# Reshaping a minibinder against an SGNH/GDSL hydrolase

The starting design is a helical, 71-residue minibinder set against an SGNH/GDSL hydrolase family protein from Thermomonosporaceae. All structures and binding outcomes here are computed, not measured.

Target sequence: MKRPISFPHQLLRLLLAPVVLVQARRTARRSPRLDPASGAEHGVTAGTEPTFRFVLIGDSTAAGVGAPVHAEALPGFLAEALQGQLQRSVAWSVTGKRGATARRVVTDLVPALNGTDPDLVVITVGINDLIRRRSLEQWGADLTDLISTLRARYGNAEVIVAGMPPVHRFPAIPQPMRLVIGAQARAMDRIMREVAHANGAVHAPMDEAMASDRELFASDGIHPSSDGYRVWANDLAGLISPLTVQPAH

Starting binder: DDDDEDEALLKAAAKAIKKAFKLIRENEPFTSDEERRELFYKIARKLRPLFKDEDDFEFFAYLLRMFLEVP

Backbone model:
Amino acid sequence: MKRPISFPHQLLRLLLAPVVLVQARRTARRSPRLDPASGAEHGVTAGTEPTFRFVLIGDSTAAGVGAPVHAEALPGFLAEALQGQLQRSVAWSVTGKRGATARRVVTDLVPALNGTDPDLVVITVGINDLIRRRSLEQWGADLTDLISTLRARYGNAEVIVAGMPPVHRFPAIPQPMRLVIGAQARAMDRIMREVAHANGAVHAPMDEAMASDRELFASDGIHPSSDGYRVWANDLAGLISPLTVQPAH
Amino acid sequence: DDDDEDEALLKAAAKAIKKAFKLIRENEPFTSDEERRELFYKIARKLRPLFKDEDDFEFFAYLLRMFLEVP
Repeated sequence: MKRPISFPHQLLRLLLAPVVLVQARRTARRSPRLDPASGAEHGVTAGTEPTFRFVLIGDSTAAGVGAPVHAEALPGFLAEALQGQLQRSVAWSVTGKRGATARRVVTDLVPALNGTDPDLVVITVGINDLIRRRSLEQWGADLTDLISTLRARYGNAEVIVAGMPPVHRFPAIPQPMRLVIGAQARAMDRIMREVAHANGAVHAPMDEAMASDRELFASDGIHPSSDGYRVWANDLAGLISPLTVQPAH
Repeated sequence: DDDDEDEALLKAAAKAIKKAFKLIRENEPFTSDEERRELFYKIARKLRPLFKDEDDFEFFAYLLRMFLEVP
């Protein structure tokens, strides 16, 4: 595998490590701990049959951290956006856990899935793999296992992996920490794109517009607010809508 | 206090950089993946005691691994 980060950047990241380690500690001490969203972890919109069904699975963003309820987080807003674009009823369910890595999603969350097979699986994972310092090789392997497991379980569903967030734009993260962590996040996103392509899934890169306004971030300066989830959901729906006009398997 | 712990971490990581580069220089040349991997683990073992917190060590070690081009 070609190395995703060039030698000059790797030297710089290493030399910055003392400052970045202190910054990471200070950020962790200062960040408020936000609760996961409450309310029903499933829903259905009004609209005509046949009902389009999706499952959202992943980490704190699937758990709706930053929003009060799932209806005002990623799954609710995605369902609304898809209803408008597809002109169909949209049913959704969400399974998310704060702190989940791709490995943890495979081992703990995927087995807990039940209900009617979906037309679409949306995966939100990666930031915790970054935080827990997974190697880029391990990240690729864990994500491959996650995608292939979901595709084996839901053979007729499209699988979408949401891209790594624009970490270099997070209000809570100072420089030079942004540079070091941002470089890592971009390298992980490139691997996510390659893994998705190799395994018949779709990589949905996150637009930097997600970080255009402080109001798109929750009070911790890291997770989306409800407004941030709405913007993100609209971007995802724009990507998903073209996929649903293709023949089913 | 938090400021004292932050200063200690800063000093530990700076010392780790100096020690890592000394060990890298002493073990040149290394060109194969296996040689780089062996060097990485040799260095990592010597650096571990410099860090109070395992997570801080693992972050530093991860950056070192990438610098040495260990897959």

The binder's first and third helices lie along a greasy helical stretch of the target, from Leu11 to Val22. At one end, binder Asp2, Asp6 and Asp56 form salt bridges with the target's cluster of Arg25, Arg26 and Arg29. To the side, binder Tyr62 reaches target Arg133 and Gln184.

Each step mutates the reference, meaning the best binder so far, and only improvements are carried forward.

## Leu9 to Phe, Ala13 to Gln

Do these mutations make a better binder?

No, a far worse one is predicted. Binder Leu9 rests against target Leu21, Val22 and Arg25, and Ala13 against target Pro18. The variant cannot be placed reliably, perhaps because larger side chains crowd these closely set helices.

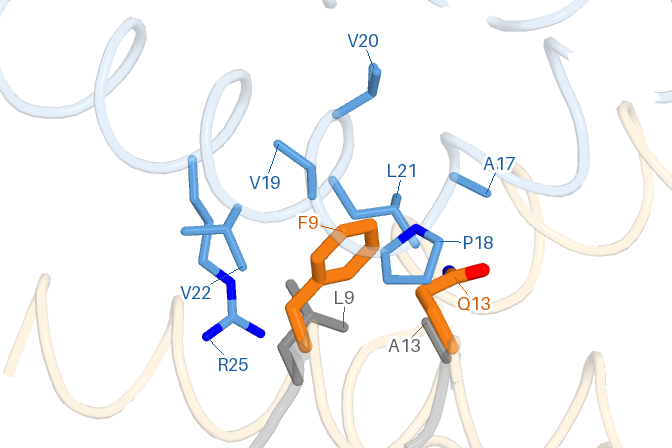
Leu9 to Phe and Ala13 to Gln, overlaid on the earlier pose near target Pro18, Leu21 and Val22, with old side chains gray, new ones orange and target residues blue. Only one of the repeated predictions is pictured each time, with dashes for its possible hydrogen bonds; the text goes by what most predictions agree on, which may be fewer bonds.

## Phe21 to Gly, Phe60 to Glu, Leu64 to Ile

With only these differences, would binding remain the same?

No, it is expected to fall sharply. The original residues cover target Leu11, Leu14, Leu15 and Ala17, and no dependable pose emerges without them. Removing a ring and bringing charge to a nonpolar surface are both plausible causes.

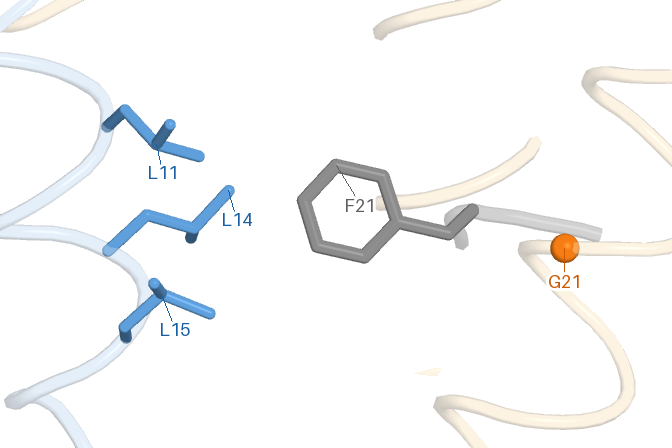
Phe21 to Gly, overlaid on the earlier pose beside target Leu11, Leu14 and Leu15.

## Glu58 to Ser

How does binding shift, if at all, with this serine?

It hardly shifts in the prediction. The glutamate only grazes target Arg133, while serine rests against it, suggesting the charge contributes little.

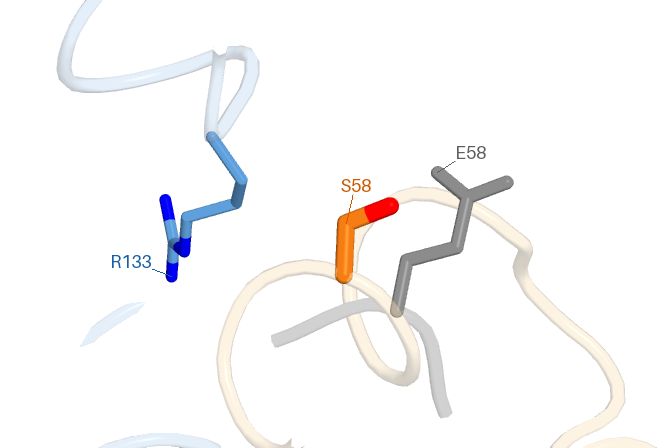
Glu58 to Ser beside target Arg133.

## Phe67 to His

What's the verdict on histidine here?

No real change is predicted. Histidine keeps target Gln10 and Leu14, loses Leu11 and hydrogen-bonds to the Gln10 backbone. That bond and new salt bridges elsewhere may offset the lost packing.

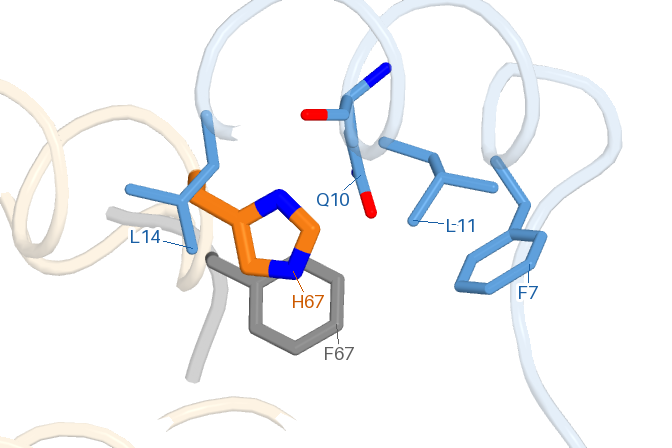
Phe67 to His among target Phe7, Gln10, Leu11 and Leu14.

## Phe59 to Met, Phe67 to Met

What outcome is expected from these methionines?

Binding is likely comparable to the reference. Binder Met59 holds target Leu21 and Arg133 but loses Val20, while Met67 meets target Arg13 and Leu14. Flexible nonpolar chains seem adequate substitutes for these rings.

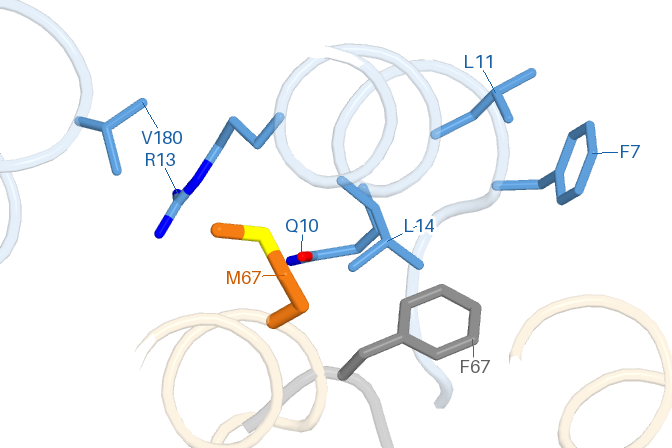
Phe67 to Met near target Gln10, Leu11, Arg13 and Leu14.

## Asp6 to Trp, Val70 to Trp

Do these tryptophans improve the binder?

No, predicted binding weakens. Binder Trp6 lies against target Arg26 and Arg29 but cannot form aspartate's salt bridges. Binder position 70, previously free, now reaches target Arg13, Val180, Ala183 and Gln184, and the pose moves. The added packing apparently fails to compensate.

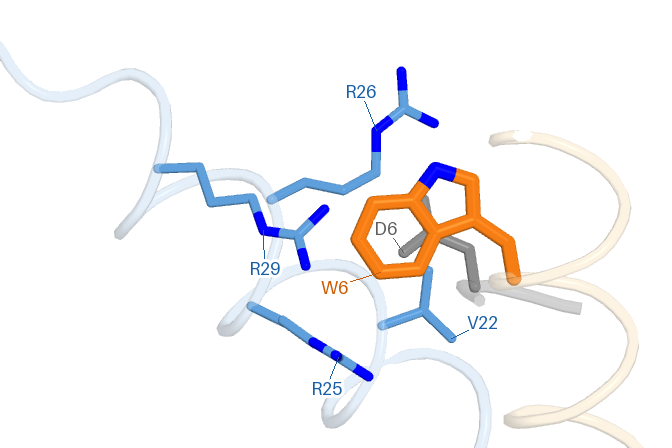
Asp6 to Trp beside target Val22, Arg25, Arg26 and Arg29.

## Asp6 to Ser, Glu69 to Asp

Would binding hold steady with just this pair changed?

No, it is predicted to decrease. Binder Ser6 hydrogen-bonds to target Arg26 in place of the salt bridges, and Asp69 loses a faint contact with target Arg3. The missing charge at position 6 is the likelier cause.

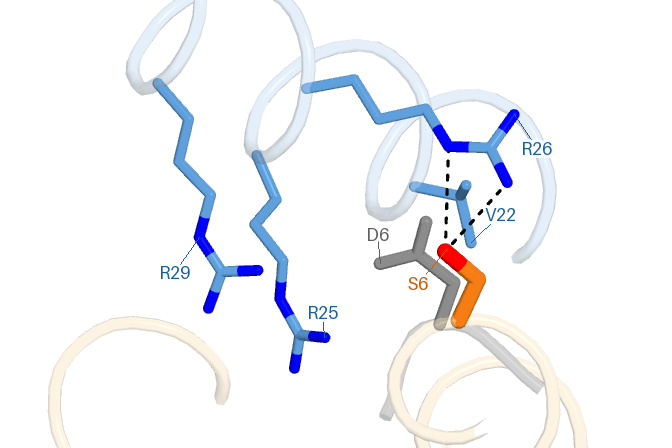
Asp6 to Ser facing target Val22, Arg25, Arg26 and Arg29.

## Arg36 to Lys, Glu69 to Asp

Which way does binding move with these mutations?

It stays about level in the model. Binder Arg36 sits near the like-charged target Arg3, whereas neither new residue keeps a steady contact. Tolerance of Asp69 here further implicates Ser6 in the previous step.

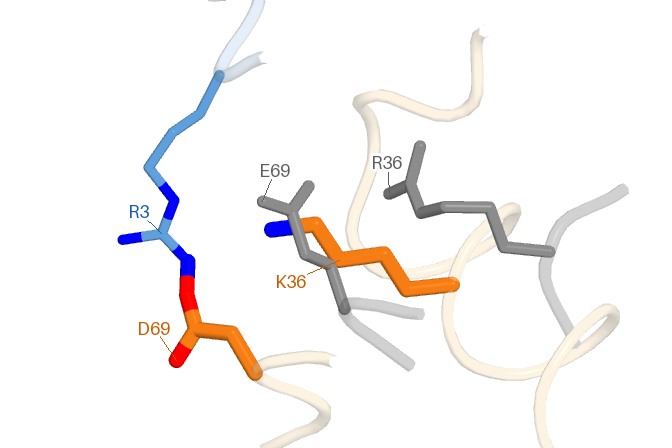
Arg36 to Lys and Glu69 to Asp with target Arg3.

## Leu10 to Phe

What's the verdict on this phenylalanine?

Favorable: predicted binding strengthens, and this becomes the reference. Leucine touches target Pro18 and Val22, while the ring covers Pro18 and Val19, where its broad face may fit better. Binder Asp6 also gains a salt bridge to target Arg25, though that appears in neutral steps too.

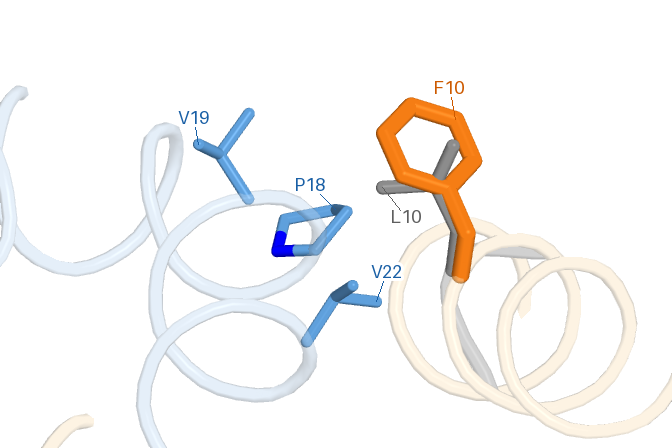
Leu10 to Phe beside target Pro18, Val19 and Val22.

## Phe21 to Leu

How is leucine expected to compare here?

It likely matches the reference. The ring contacts target Leu11, Leu14 and Leu15, while leucine merely brushes the first two. Gains elsewhere, including binder Phe59 against target Ile181, may compensate.

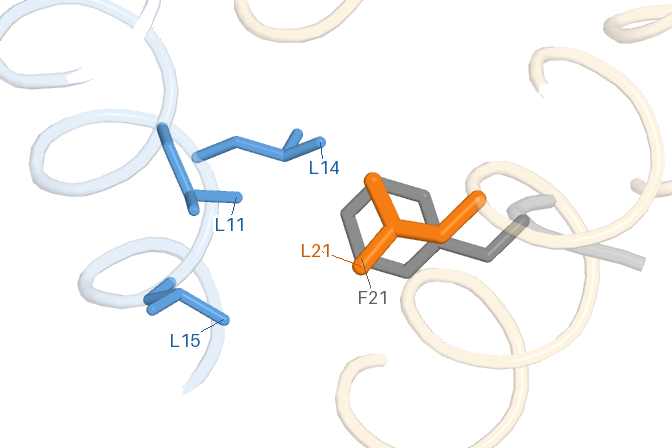
Phe21 to Leu near target Leu11, Leu14 and Leu15.

## Glu58 to Ser, Leu63 to Ile

Does this pair make a better binder?

Yes, by prediction, and both mutations join the reference. Binder Leu63 touches only target Ala17, whereas Ile63 also reaches target Leu14 and Val180, spanning two helices. Binder position 58 skims target Arg133 either way, and serine alone is neutral in an earlier step, so isoleucine's branched shape probably matters more.

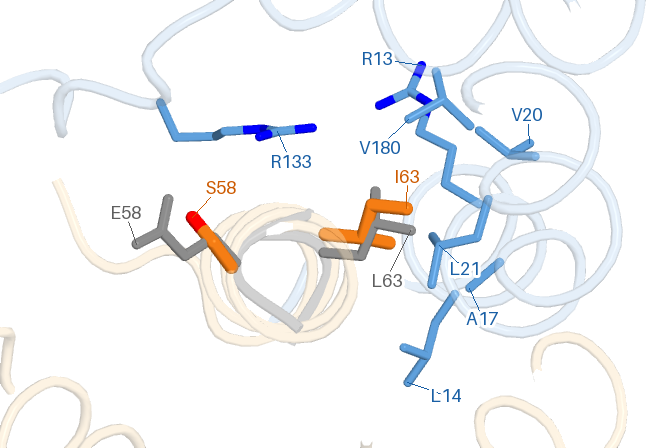
Leu63 to Ile and Glu58 to Ser with target Leu14, Ala17, Arg133 and Val180.

## Ala13 to Val, Phe30 to Trp, Ile63 to Met

If only these residues differed, would binding stay the same?

Yes, roughly, in the model. Binder Val13 adds target Ala17 and Leu21 to its Pro18 contact, Trp30 leaves target Ile5, and Met63 trades target Leu14 for Val20. Gains and losses may cancel.

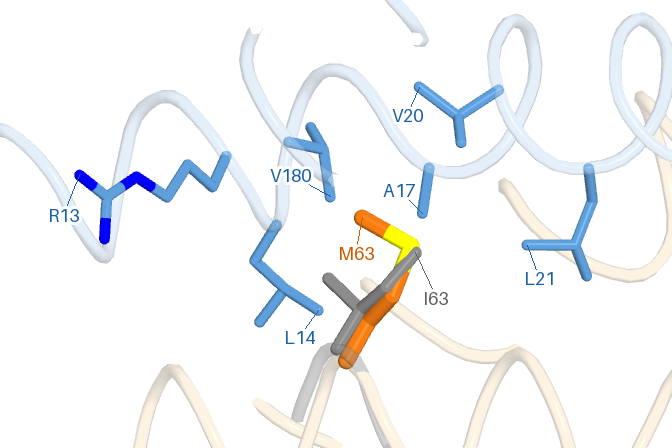
Ile63 to Met among target Leu14, Ala17, Val20 and Val180.

## Met66 to Gln

How does binding respond to glutamine here?

The prediction shifts downward. Methionine nestles against target Val180 and Gln184, while glutamine offers only a hydrogen bond to Gln184, apparently a poor exchange for nonpolar packing. Binder Asp55 also loses its salt bridge to target Arg133.

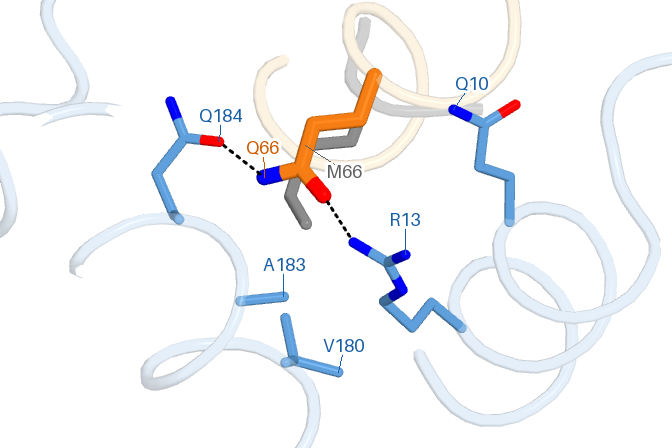
Met66 to Gln near target Val180, Ala183 and Gln184.

## Leu9 to Phe, Asp56 to Gln, Met66 to Gln

What's the verdict on this combination?

Unfavorable: predicted binding is far weaker, with no trustworthy pose. Binder Gln56 lacks the charge that pairs with target Arg25, and Gln66 is costly alone. Binder Phe9 again accompanies a collapse, which suggests crowding, though it is never tested separately.

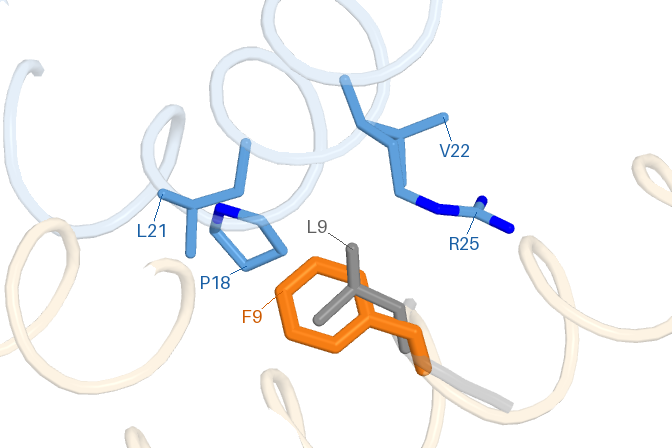
Leu9 to Phe, overlaid on the earlier pose near target Leu21, Val22 and Arg25.

## Ala14 to Leu, Thr31 to Ile

What should we expect from these greasier side chains?

Binding is likely impaired relative to the reference. Binder Leu14 meets target Pro18 more fully than alanine does. Binder position 31, previously free, touches target Ile5 and forms a backbone hydrogen bond with target Arg3. These added contacts do not explain the decline.

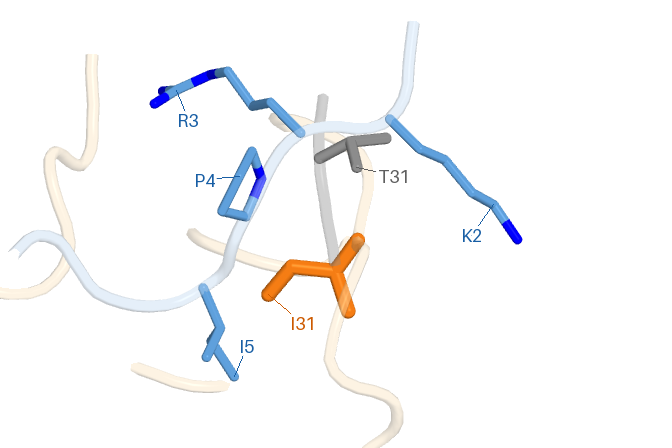
Thr31 to Ile beside target Lys2, Arg3, Pro4 and Ile5.

## Asp6 to Glu, Asp56 to Asn

Is the binder better with these mutations?

No, it is predicted to be about the same. Binder Glu6 keeps salt bridges to target Arg25 and Arg26 but not Arg29. Binder Asn56 gives up the bridge to target Arg25, which binder Asp2 and Glu5 now engage, so the acids seem able to cover for one another.

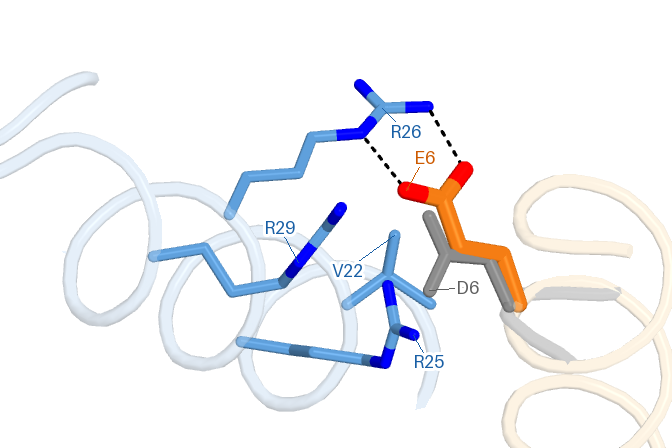
Asp6 to Glu facing target Val22, Arg25, Arg26 and Arg29.

## Ile17 to Leu, Phe21 to Leu, Glu69 to Asn

Would binding remain the same with these differences?

No, it is predicted to increase, and all three are kept. Binder Leu17 retains target Leu14, Leu15 and Pro18, binder Leu21 touches the target more lightly than the ring, and Asn69 loses a hydrogen bond to target Gln10. Binder Phe10 gains target Val22, but the contacts give no clear explanation, and no single mutation can be credited.

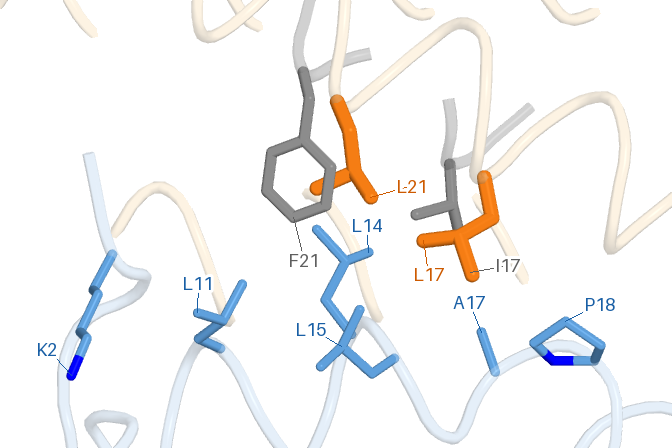
Ile17 to Leu and Phe21 to Leu near target Leu11, Leu14, Leu15 and Pro18.

## What this target wants

The best design carries Phe10, Leu17, Leu21, Ser58, Ile63 and Asn69. It is predicted to bind far better than the start, with a confidently modelled interface.

Final binder: DDDDEDEALFKAAAKALKKALKLIRENEPFTSDEERRELFYKIARKLRPLFKDEDDFSFFAYILRMFLNVP

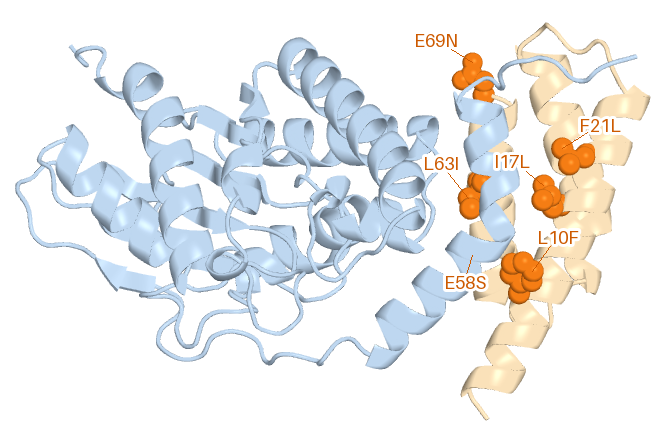
The final complex, with the target pale blue, the binder pale orange and side chains that differ from the start as orange spheres.

The predictions favor a nonpolar face against the target's Leu11 to Val22 stretch, built from binder Leu9, Phe10, Ala13, Leu17, Phe59, Phe60, Ile63, Leu64 and Phe67. They prefer phenylalanine to leucine at position 10, and probably isoleucine or methionine at 63. Positions 21, 59 and 67 tolerate some substitution.

Around that face, they favor binder acids, especially at position 6, opposite target Arg25, Arg26 and Arg29. Binder Met66 supplies nonpolar packing against target Val180, while binder Tyr62 hydrogen-bonds to target Gln184 and the Arg134 backbone.

They disfavor removing the charge at binder position 6 or putting glutamine at 66. Combinations that enlarge positions 9 and 13, enlarge 14 and 31, or put glycine at 21 and an acid at 60 also fare poorly. Extra contact alone does not ensure stronger predicted binding.